The binder covers a patch of beta strands and neighbouring loops on a CBM-cenC domain-containing protein from Aspergillus. It is a 63-residue minibinder that lays two helices across this surface. Every structure and outcome here is a model's prediction, and none is a laboratory measurement.

Target sequence: MPCNDINNFSFEHDFDYWCPAENPLTTSWVQSGTAYAGEKFLAVATTPTTPIGIVSQDLFWLDDETPYELTVQVRLVEPFGAVEDGCTVSAHLGEQEIAAEVLKSTEGDWTALTGSIQPSARNLTFSLMAACGFGAHASEELQGQVQWDEVLFGPLCD

Starting binder: MSKEAKEIVLAIIIALFRAKRYLDKIKEESGDDDEEIEENLEKLKKLIKVAIKLYLRFQGENR

Modelled complex:
Amino acid sequence: MPCNDINNFSFEHDFDYWCPAENPLTTSWVQSGTAYAGEKFLAVATTPTTPIGIVSQDLFWLDDETPYELTVQVRLVEPFGAVEDGCTVSAHLGEQEIAAEVLKSTEGDWTALTGSIQPSARNLTFSLMAACGFGAHASEELQGQVQWDEVLFGPLCD
Amino acid sequence: MSKEAKEIVLAIIIALFRAKRYLDKIKEESGDDDEEIEENLEKLKKLIKVAIKLYLRFQGENR
Repeated sequence: MPCNDINNFSFEHDFDYWCPAENPLTTSWVQSGTAYAGEKFLAVATTPTTPIGIVSQDLFWLDDETPYELTVQVRLVEPFGAVEDGCTVSAHLGEQEIAAEVLKSTEGDWTALTGSIQPSARNLTFSLMAACGFGAHASEELQGQVQWDEVLFGPLCD
Repeated sequence: MSKEAKEIVLAIIIALFRAKRYLDKIKEESGDDDEEIEENLEKLKKLIKVAIKLYLRFQGENR
């Protein structure tokens, strides 16, 4: 069975255990709809004037002598296809990057972001980040979304 | 670290992204082979990475 240290990893309990960036300039929410699993998923708004969003969860009792594996589902929502430089989607444990991808489109489907890391401490903050590179000609009124679901992060289980 | 410090760092990150977008506009107007503009775009990308790393550090220190 997969090991997973992420609480509320499918967002079925809204933001329980999750902290959006506490800043009025960014916007994230839990949304009902066609999720990867269950009924709900995390959505992060990205616009030319506010192209980044971060959501995090504090993790405790990490095993800093064991590699941990990440698999998380990410989806870009139209009109996000107008984002010329794509969106960098990444996951971090503390200051260190677990995985990053530049995505221009997911064709309306979920795609997996995967990576591995050995925790550097026993207590660290896990973060999901989305940052989109809107082109020089993008309308200031463009609204894109980067969506996250099924955040699996933990040590290998025997 | 305070909630206000994290908000300030995130605002700086957003401002850096906006500055980069304006530099991208200048690049298009002056042509793709302007080495000074490309060098400054790379500096902005590095600053954004540093600022993001600082934000992530402040999150870890709130515990």

The binder's first helix runs mostly along target loops, from N23 past T50 to H137, while its second crosses strands bearing target I54, H92 and M129. Both chains have an I52. Each round modifies the reference, meaning the best design so far.

Round 1. If R63Q were made, binding would probably be untouched. The binder's terminal arginine forms a salt bridge with target D58, whereas glutamine finds no lasting partner. That suggests the bridge contributes little, as is common at a mobile chain end. The starting design remains the reference.

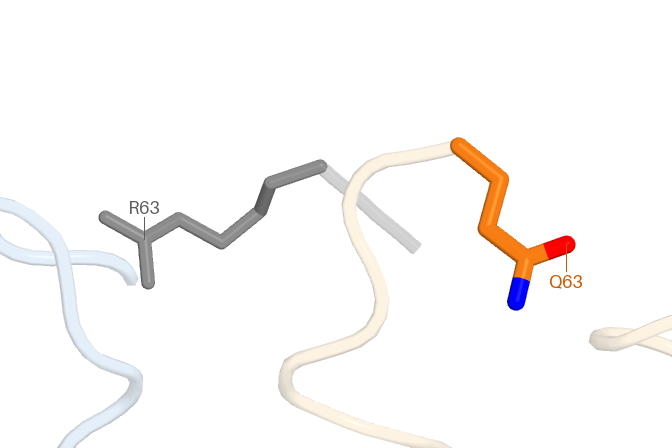
R63Q, with no target residue near enough to draw; close-ups show old side chains in gray, new ones in orange and target residues in blue. Only one of the repeated predictions is pictured each time, with dashes for its possible hydrogen bonds; some don't hold up in repeat predictions, and the text doesn't count them.

Round 2. Compared with the reference, the binder carrying I52E/K53T shows a large loss of predicted affinity. In the second helix, binder I52 rests against target I52 and M129, and binder K53 against target E95. The variant cannot be placed reliably. A charge on that greasy patch is a plausible cause, although K53T may contribute. Neither is kept.

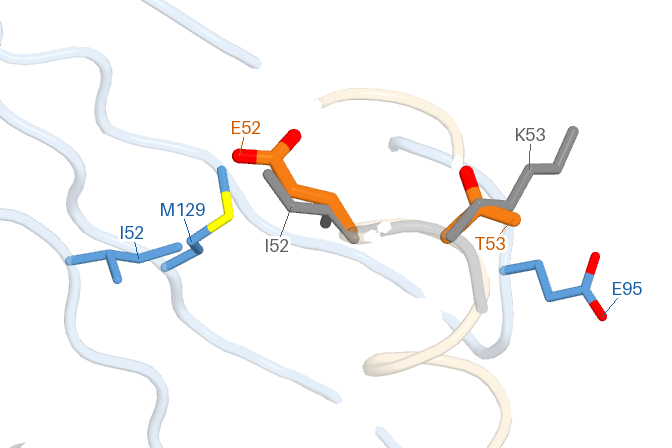
I52E/K53T laid onto the reference pose, beside target I52, E95 and M129.

Round 3. L56F/R63Q: a better binder, by prediction. Leucine in the second helix reaches only target H92, while phenylalanine spreads over I54, H92, S127 and M129. Since R63Q alone made no difference, the gain probably comes from the broad ring covering more of the strand surface. Binder F17 loses touch with target I52, and binder K53 with target E95, but the pair becomes the new reference.

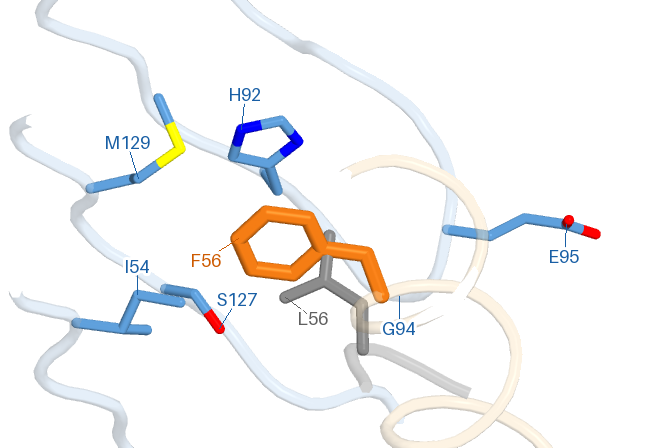
L56F among target I54, H92, S127 and M129.

Round 4. Put simply, E7H/F17V is expected to make this binder stick much less tightly. Histidine still lies against target E22, though binder K3 loses its salt bridge there. Midway along the first helix, F17 spans target P51 and A131, and the shorter valine reaches only P51. Lost hydrophobic coverage may be the problem, but the substitutions are not separated. Both are dropped.

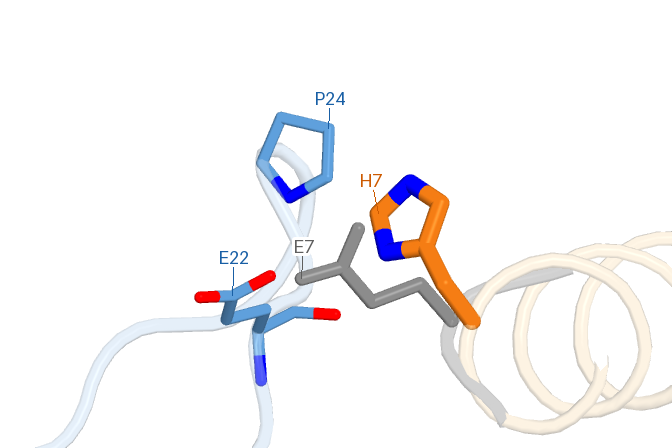
E7H next to target E22 and P24.

Round 5. Here's what L10G/Q59R does in the model: it lowers affinity. Binder L10 sits against target N23 and I52, while glycine only grazes the loop and tends to loosen a helix. Binder Q59 hydrogen-bonds to target S56 and S127 and leans on T125, and arginine retains just the S56 bond. Either loss could matter, and the reference stays.

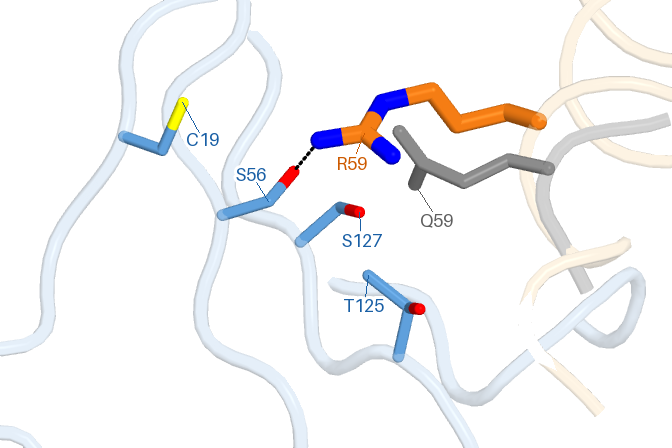
Q59R near target S56, T125 and S127.

Round 6. If I13F/Q59T were made, binding would probably be badly compromised. Binder I13 meets target I52, where a bulkier ring may not fit, and threonine may be too short to reach the serines that binder Q59 uses. With no trustworthy pose for the variant, both explanations are guesses. The pair is discarded.

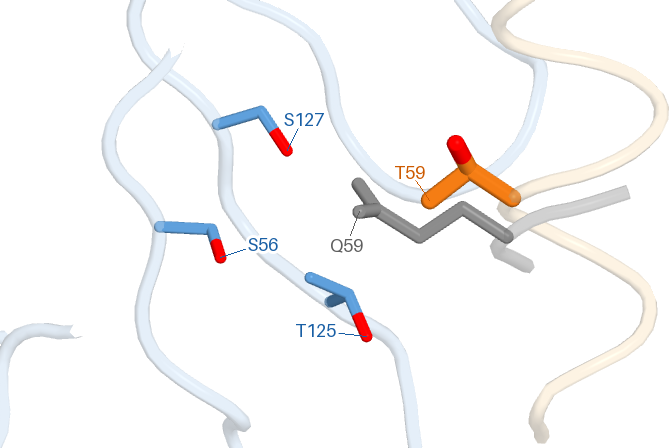
Q59T with target S56, T125 and S127.

Round 7. Against the reference, I14L/F56Y shows a steep drop in computed affinity. Both look conservative, yet the model finds no convincing arrangement. Leucine changes the branching where binder I14 fits against target T50 and I52, and tyrosine adds a hydroxyl to the ring lying over target I54 and M129. Either site may be sensitive to shape, and neither substitution goes forward.

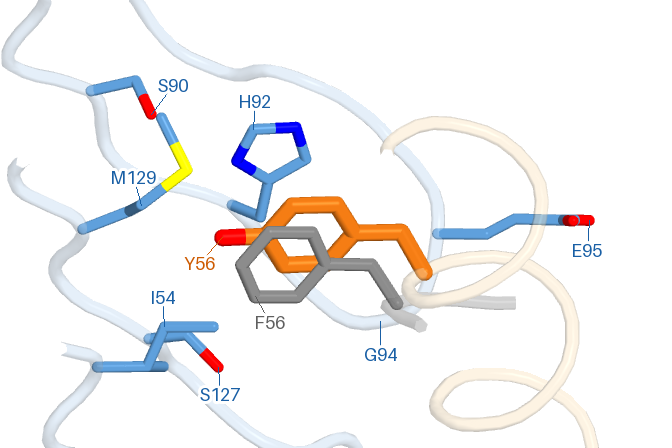
F56Y among target I54, H92, S127 and M129.

Round 8. L10A: a worse binder in the prediction. Alanine touches target P24 but gives up leucine's contacts with N23 and I52, and further along the helix binder R18 lets go of target T49. Alanine suits helices well, so the cost probably comes from the missing bulk, which would also fit the glycine in round 5. L10 stays.

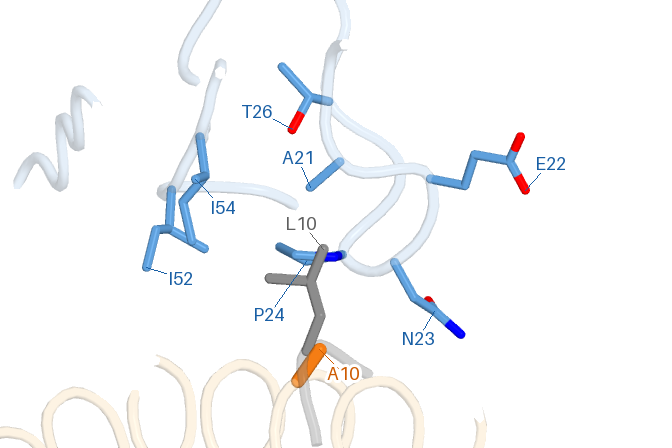
L10A near target N23, P24 and I52.

Round 9. In short, E7Q/E28D should leave the binder sticking about as before, according to the model. Glutamine removes a negative charge beside target E22 and adds hydrogen bonds with E22 and N23, to no evident benefit. At the helix's other end, aspartate preserves binder E28's hydrogen bond to target H137. The reference is unchanged.

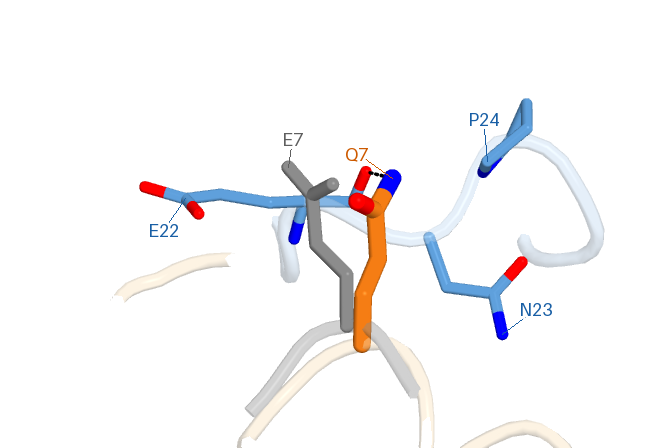
E7Q beside target E22, N23 and P24.

Round 10. Here's what F17Q/Q59L does: it sharply lowers predicted affinity. Glutamine at binder position 17 keeps target P51 but loses A131, as valine did. Leucine at binder position 59 still touches target T125 but cannot hydrogen-bond to S56 or S127. A hydrophobic site turns polar and a polar site turns hydrophobic, so either could be responsible. Both are rejected.

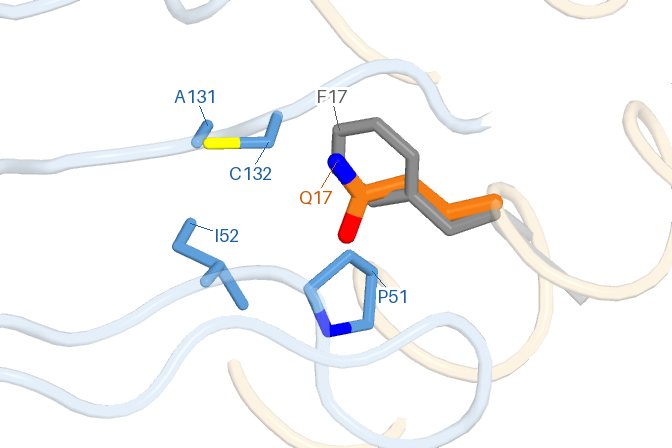
F17Q with target P51, I52 and A131.

Round 11. If I52D/Q59Y were made, binding would probably suffer severely. No dependable pose emerges. Aspartate puts a charge where binder I52 meets target M129, echoing round 2, while tyrosine replaces the slim amide that bonds to the target serines with a large ring. The blame cannot be divided, and the reference holds.

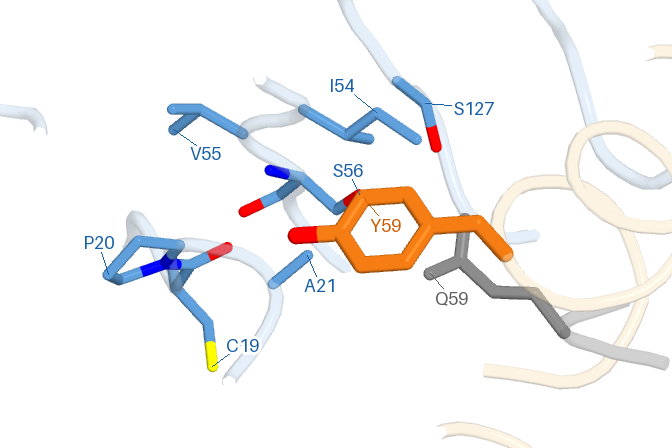
Q59Y laid onto the reference pose, near target I54, S56 and S127.

Round 12. Relative to the reference, I14M/R21V shows a loss of modelled affinity. Methionine keeps isoleucine's contacts with target T50 and I52. Binder R21, however, lies along target P48, hydrogen-bonds to the backbone of G135 and A138, and pairs with E140, whereas valine merely brushes F134 and G135. Binder R18 also loses target T49. The contacts point toward R21V without proving it, and neither substitution is retained.

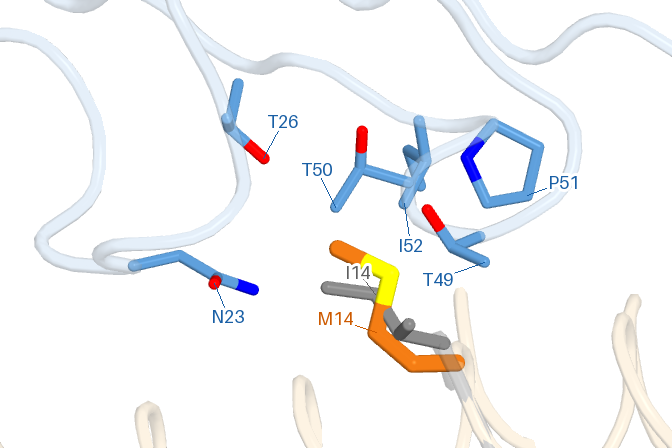
I14M near target T50, P51 and I52.

Round 13. K25Y/F56N: a far worse binder, as computed. Binder K25 touches only target A136, while F56 covers a broad stretch of the strands. Shrinking that ring to a small polar amide seems the likelier cause, but the variant's placement is too uncertain to check, and K25Y is not tested alone. The reference stands.

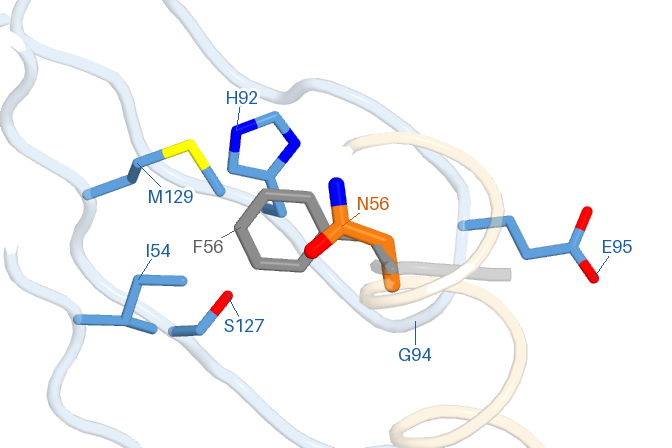
F56N among target I54, H92, S127 and M129.

Round 14. Put simply, F56K is predicted to make the binder stick far less tightly. This single substitution is enough to leave the model without a credible complex. Target E95 is nearby, but a flexible, charged lysine apparently cannot replace a flat nonpolar ring over target I54 and M129. F56 is kept.

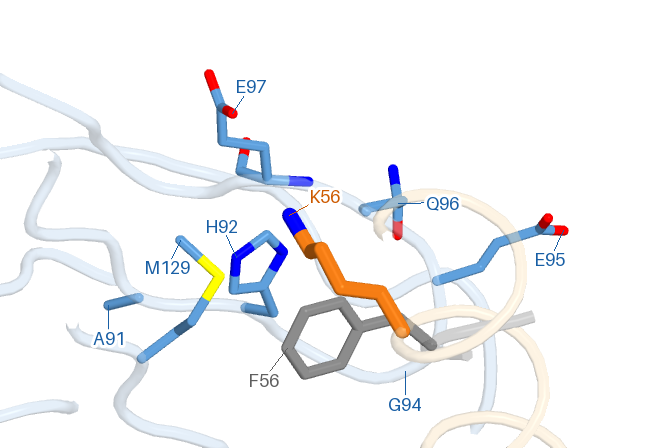
F56K laid onto the reference pose, near target H92, E95, E97 and M129.

Round 15. Here's what R18L does: it leaves expected affinity about the same. Binder R18 lies against target T49 and hydrogen-bonds to its backbone, while leucine only skims P48 and T49. That bond seems dispensable, so its loss probably does not explain rounds 8 and 12. The reference keeps its arginine.

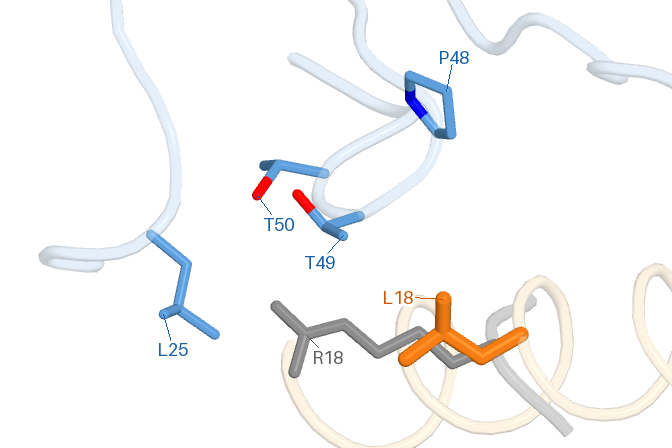
R18L beside target P48, T49 and T50.

Round 16. If E7K were made, binding would probably be unaffected. Lysine sits against target E22 without forming a salt bridge. Neither reversing nor neutralizing this charge helps, suggesting that the repulsion is minor. This tolerance also makes F17V the stronger suspect in round 4. E7K is not adopted.

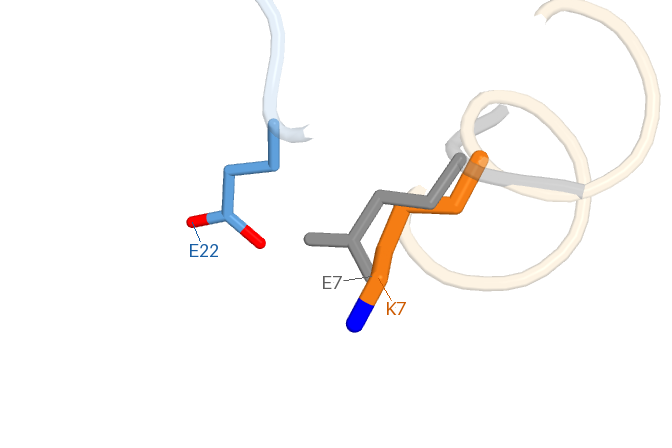
E7K next to target E22.

Round 17. In comparison to the reference, the binder carrying E7N/Q63M shows a gain in predicted affinity. Asparagine hydrogen-bonds to the backbone of target N23, and methionine rests on target D58 where glutamine had no stable contact. The pose also shifts: binder I14 picks up target P51 and F134, while binder F17 leaves P51 and the bridge from binder K3 to target E22 opens. Either substitution, or the repositioning, could supply the benefit. This becomes the reference.

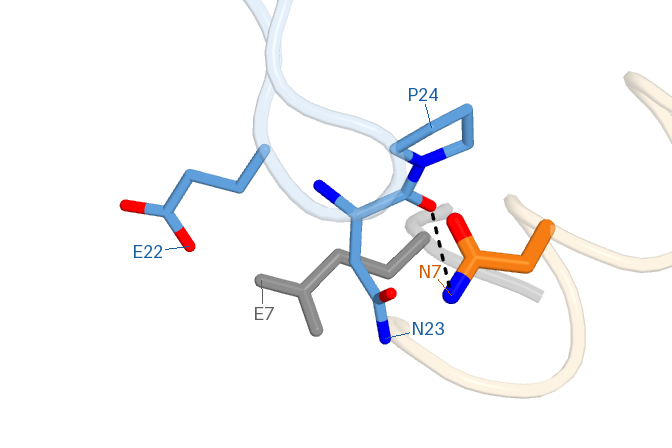
E7N beside target E22, N23 and P24.

Round 18. K49P/F56Y: a much worse binder in the model. Proline removes binder K49's salt bridge with target E97 and is likely to distort the second helix. Tyrosine keeps target H92 and S127 but loses I54, E95 and M129. Both variants containing F56Y fare badly, which hints that the hydroxyl is unwelcome, though each has a second substitution. Neither is carried forward.

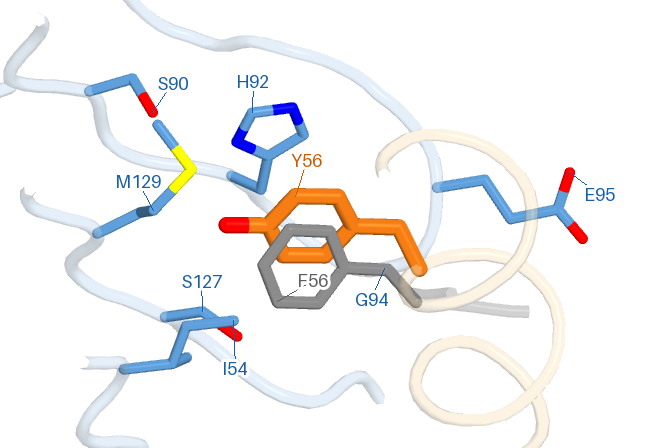
F56Y with target I54, H92, E95, S127 and M129.

Round 19. Put simply, D24A is predicted to make this binder stick more tightly. Both aspartate and alanine only graze target A136, so direct contacts do not explain it. Binder D24 lay near target D85 in the starting design, so removing its charge may ease repulsion, and alanine also favors a helix. Elsewhere, binder K3 regains target E22 and binder F17 regains target P51. D24A joins the reference.

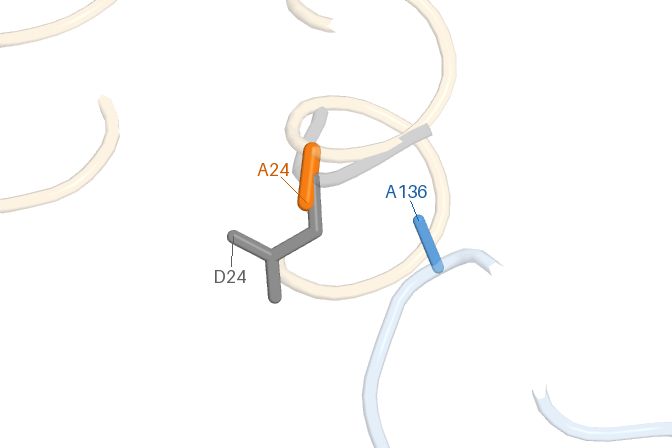
D24A near target A136, with the old binder laid onto the new pose.

The best design overall carries E7N/D24A/L56F/R63M. Its predicted binding is far better than the starting design's, and its interface is modelled with confidence.

Final binder: MSKEAKNIVLAIIIALFRAKRYLAKIKEESGDDDEEIEENLEKLKKLIKVAIKLYFRFQGENM

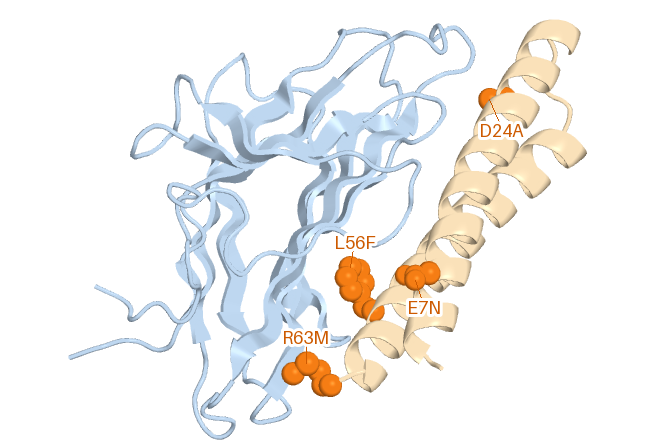
The final complex, with the target pale blue, the binder pale orange and side chains that differ from the start as orange spheres.

So what does this target want? The predictions favor a hydrophobic core with polar contacts around it. The clearest preferences are phenylalanine at binder position 56, covering target I54, H92, S127 and M129, and a full-sized leucine at binder position 10, against target N23 and I52. Binder I13, I14, F17 and I52 complete that core around target I52, and look worth keeping nonpolar and similar in shape, although they were only changed in pairs.

With the same caveat, the predictions favor binder Q59 for hydrogen bonds to target S56 and S127, and binder R21 for reaching the backbone of target G135 and A138. Alanine is preferred to aspartate at binder position 24, and in the final model binder K20 pairs with target D85. Binder positions 7, 18 and 63 are more forgiving, with N7 and M63 favored together.

The changes to avoid, on these predictions, are charged or polar groups at binder positions 52 and 56, smaller side chains at 10, 17 and 21, replacements for Q59, and proline in the second helix.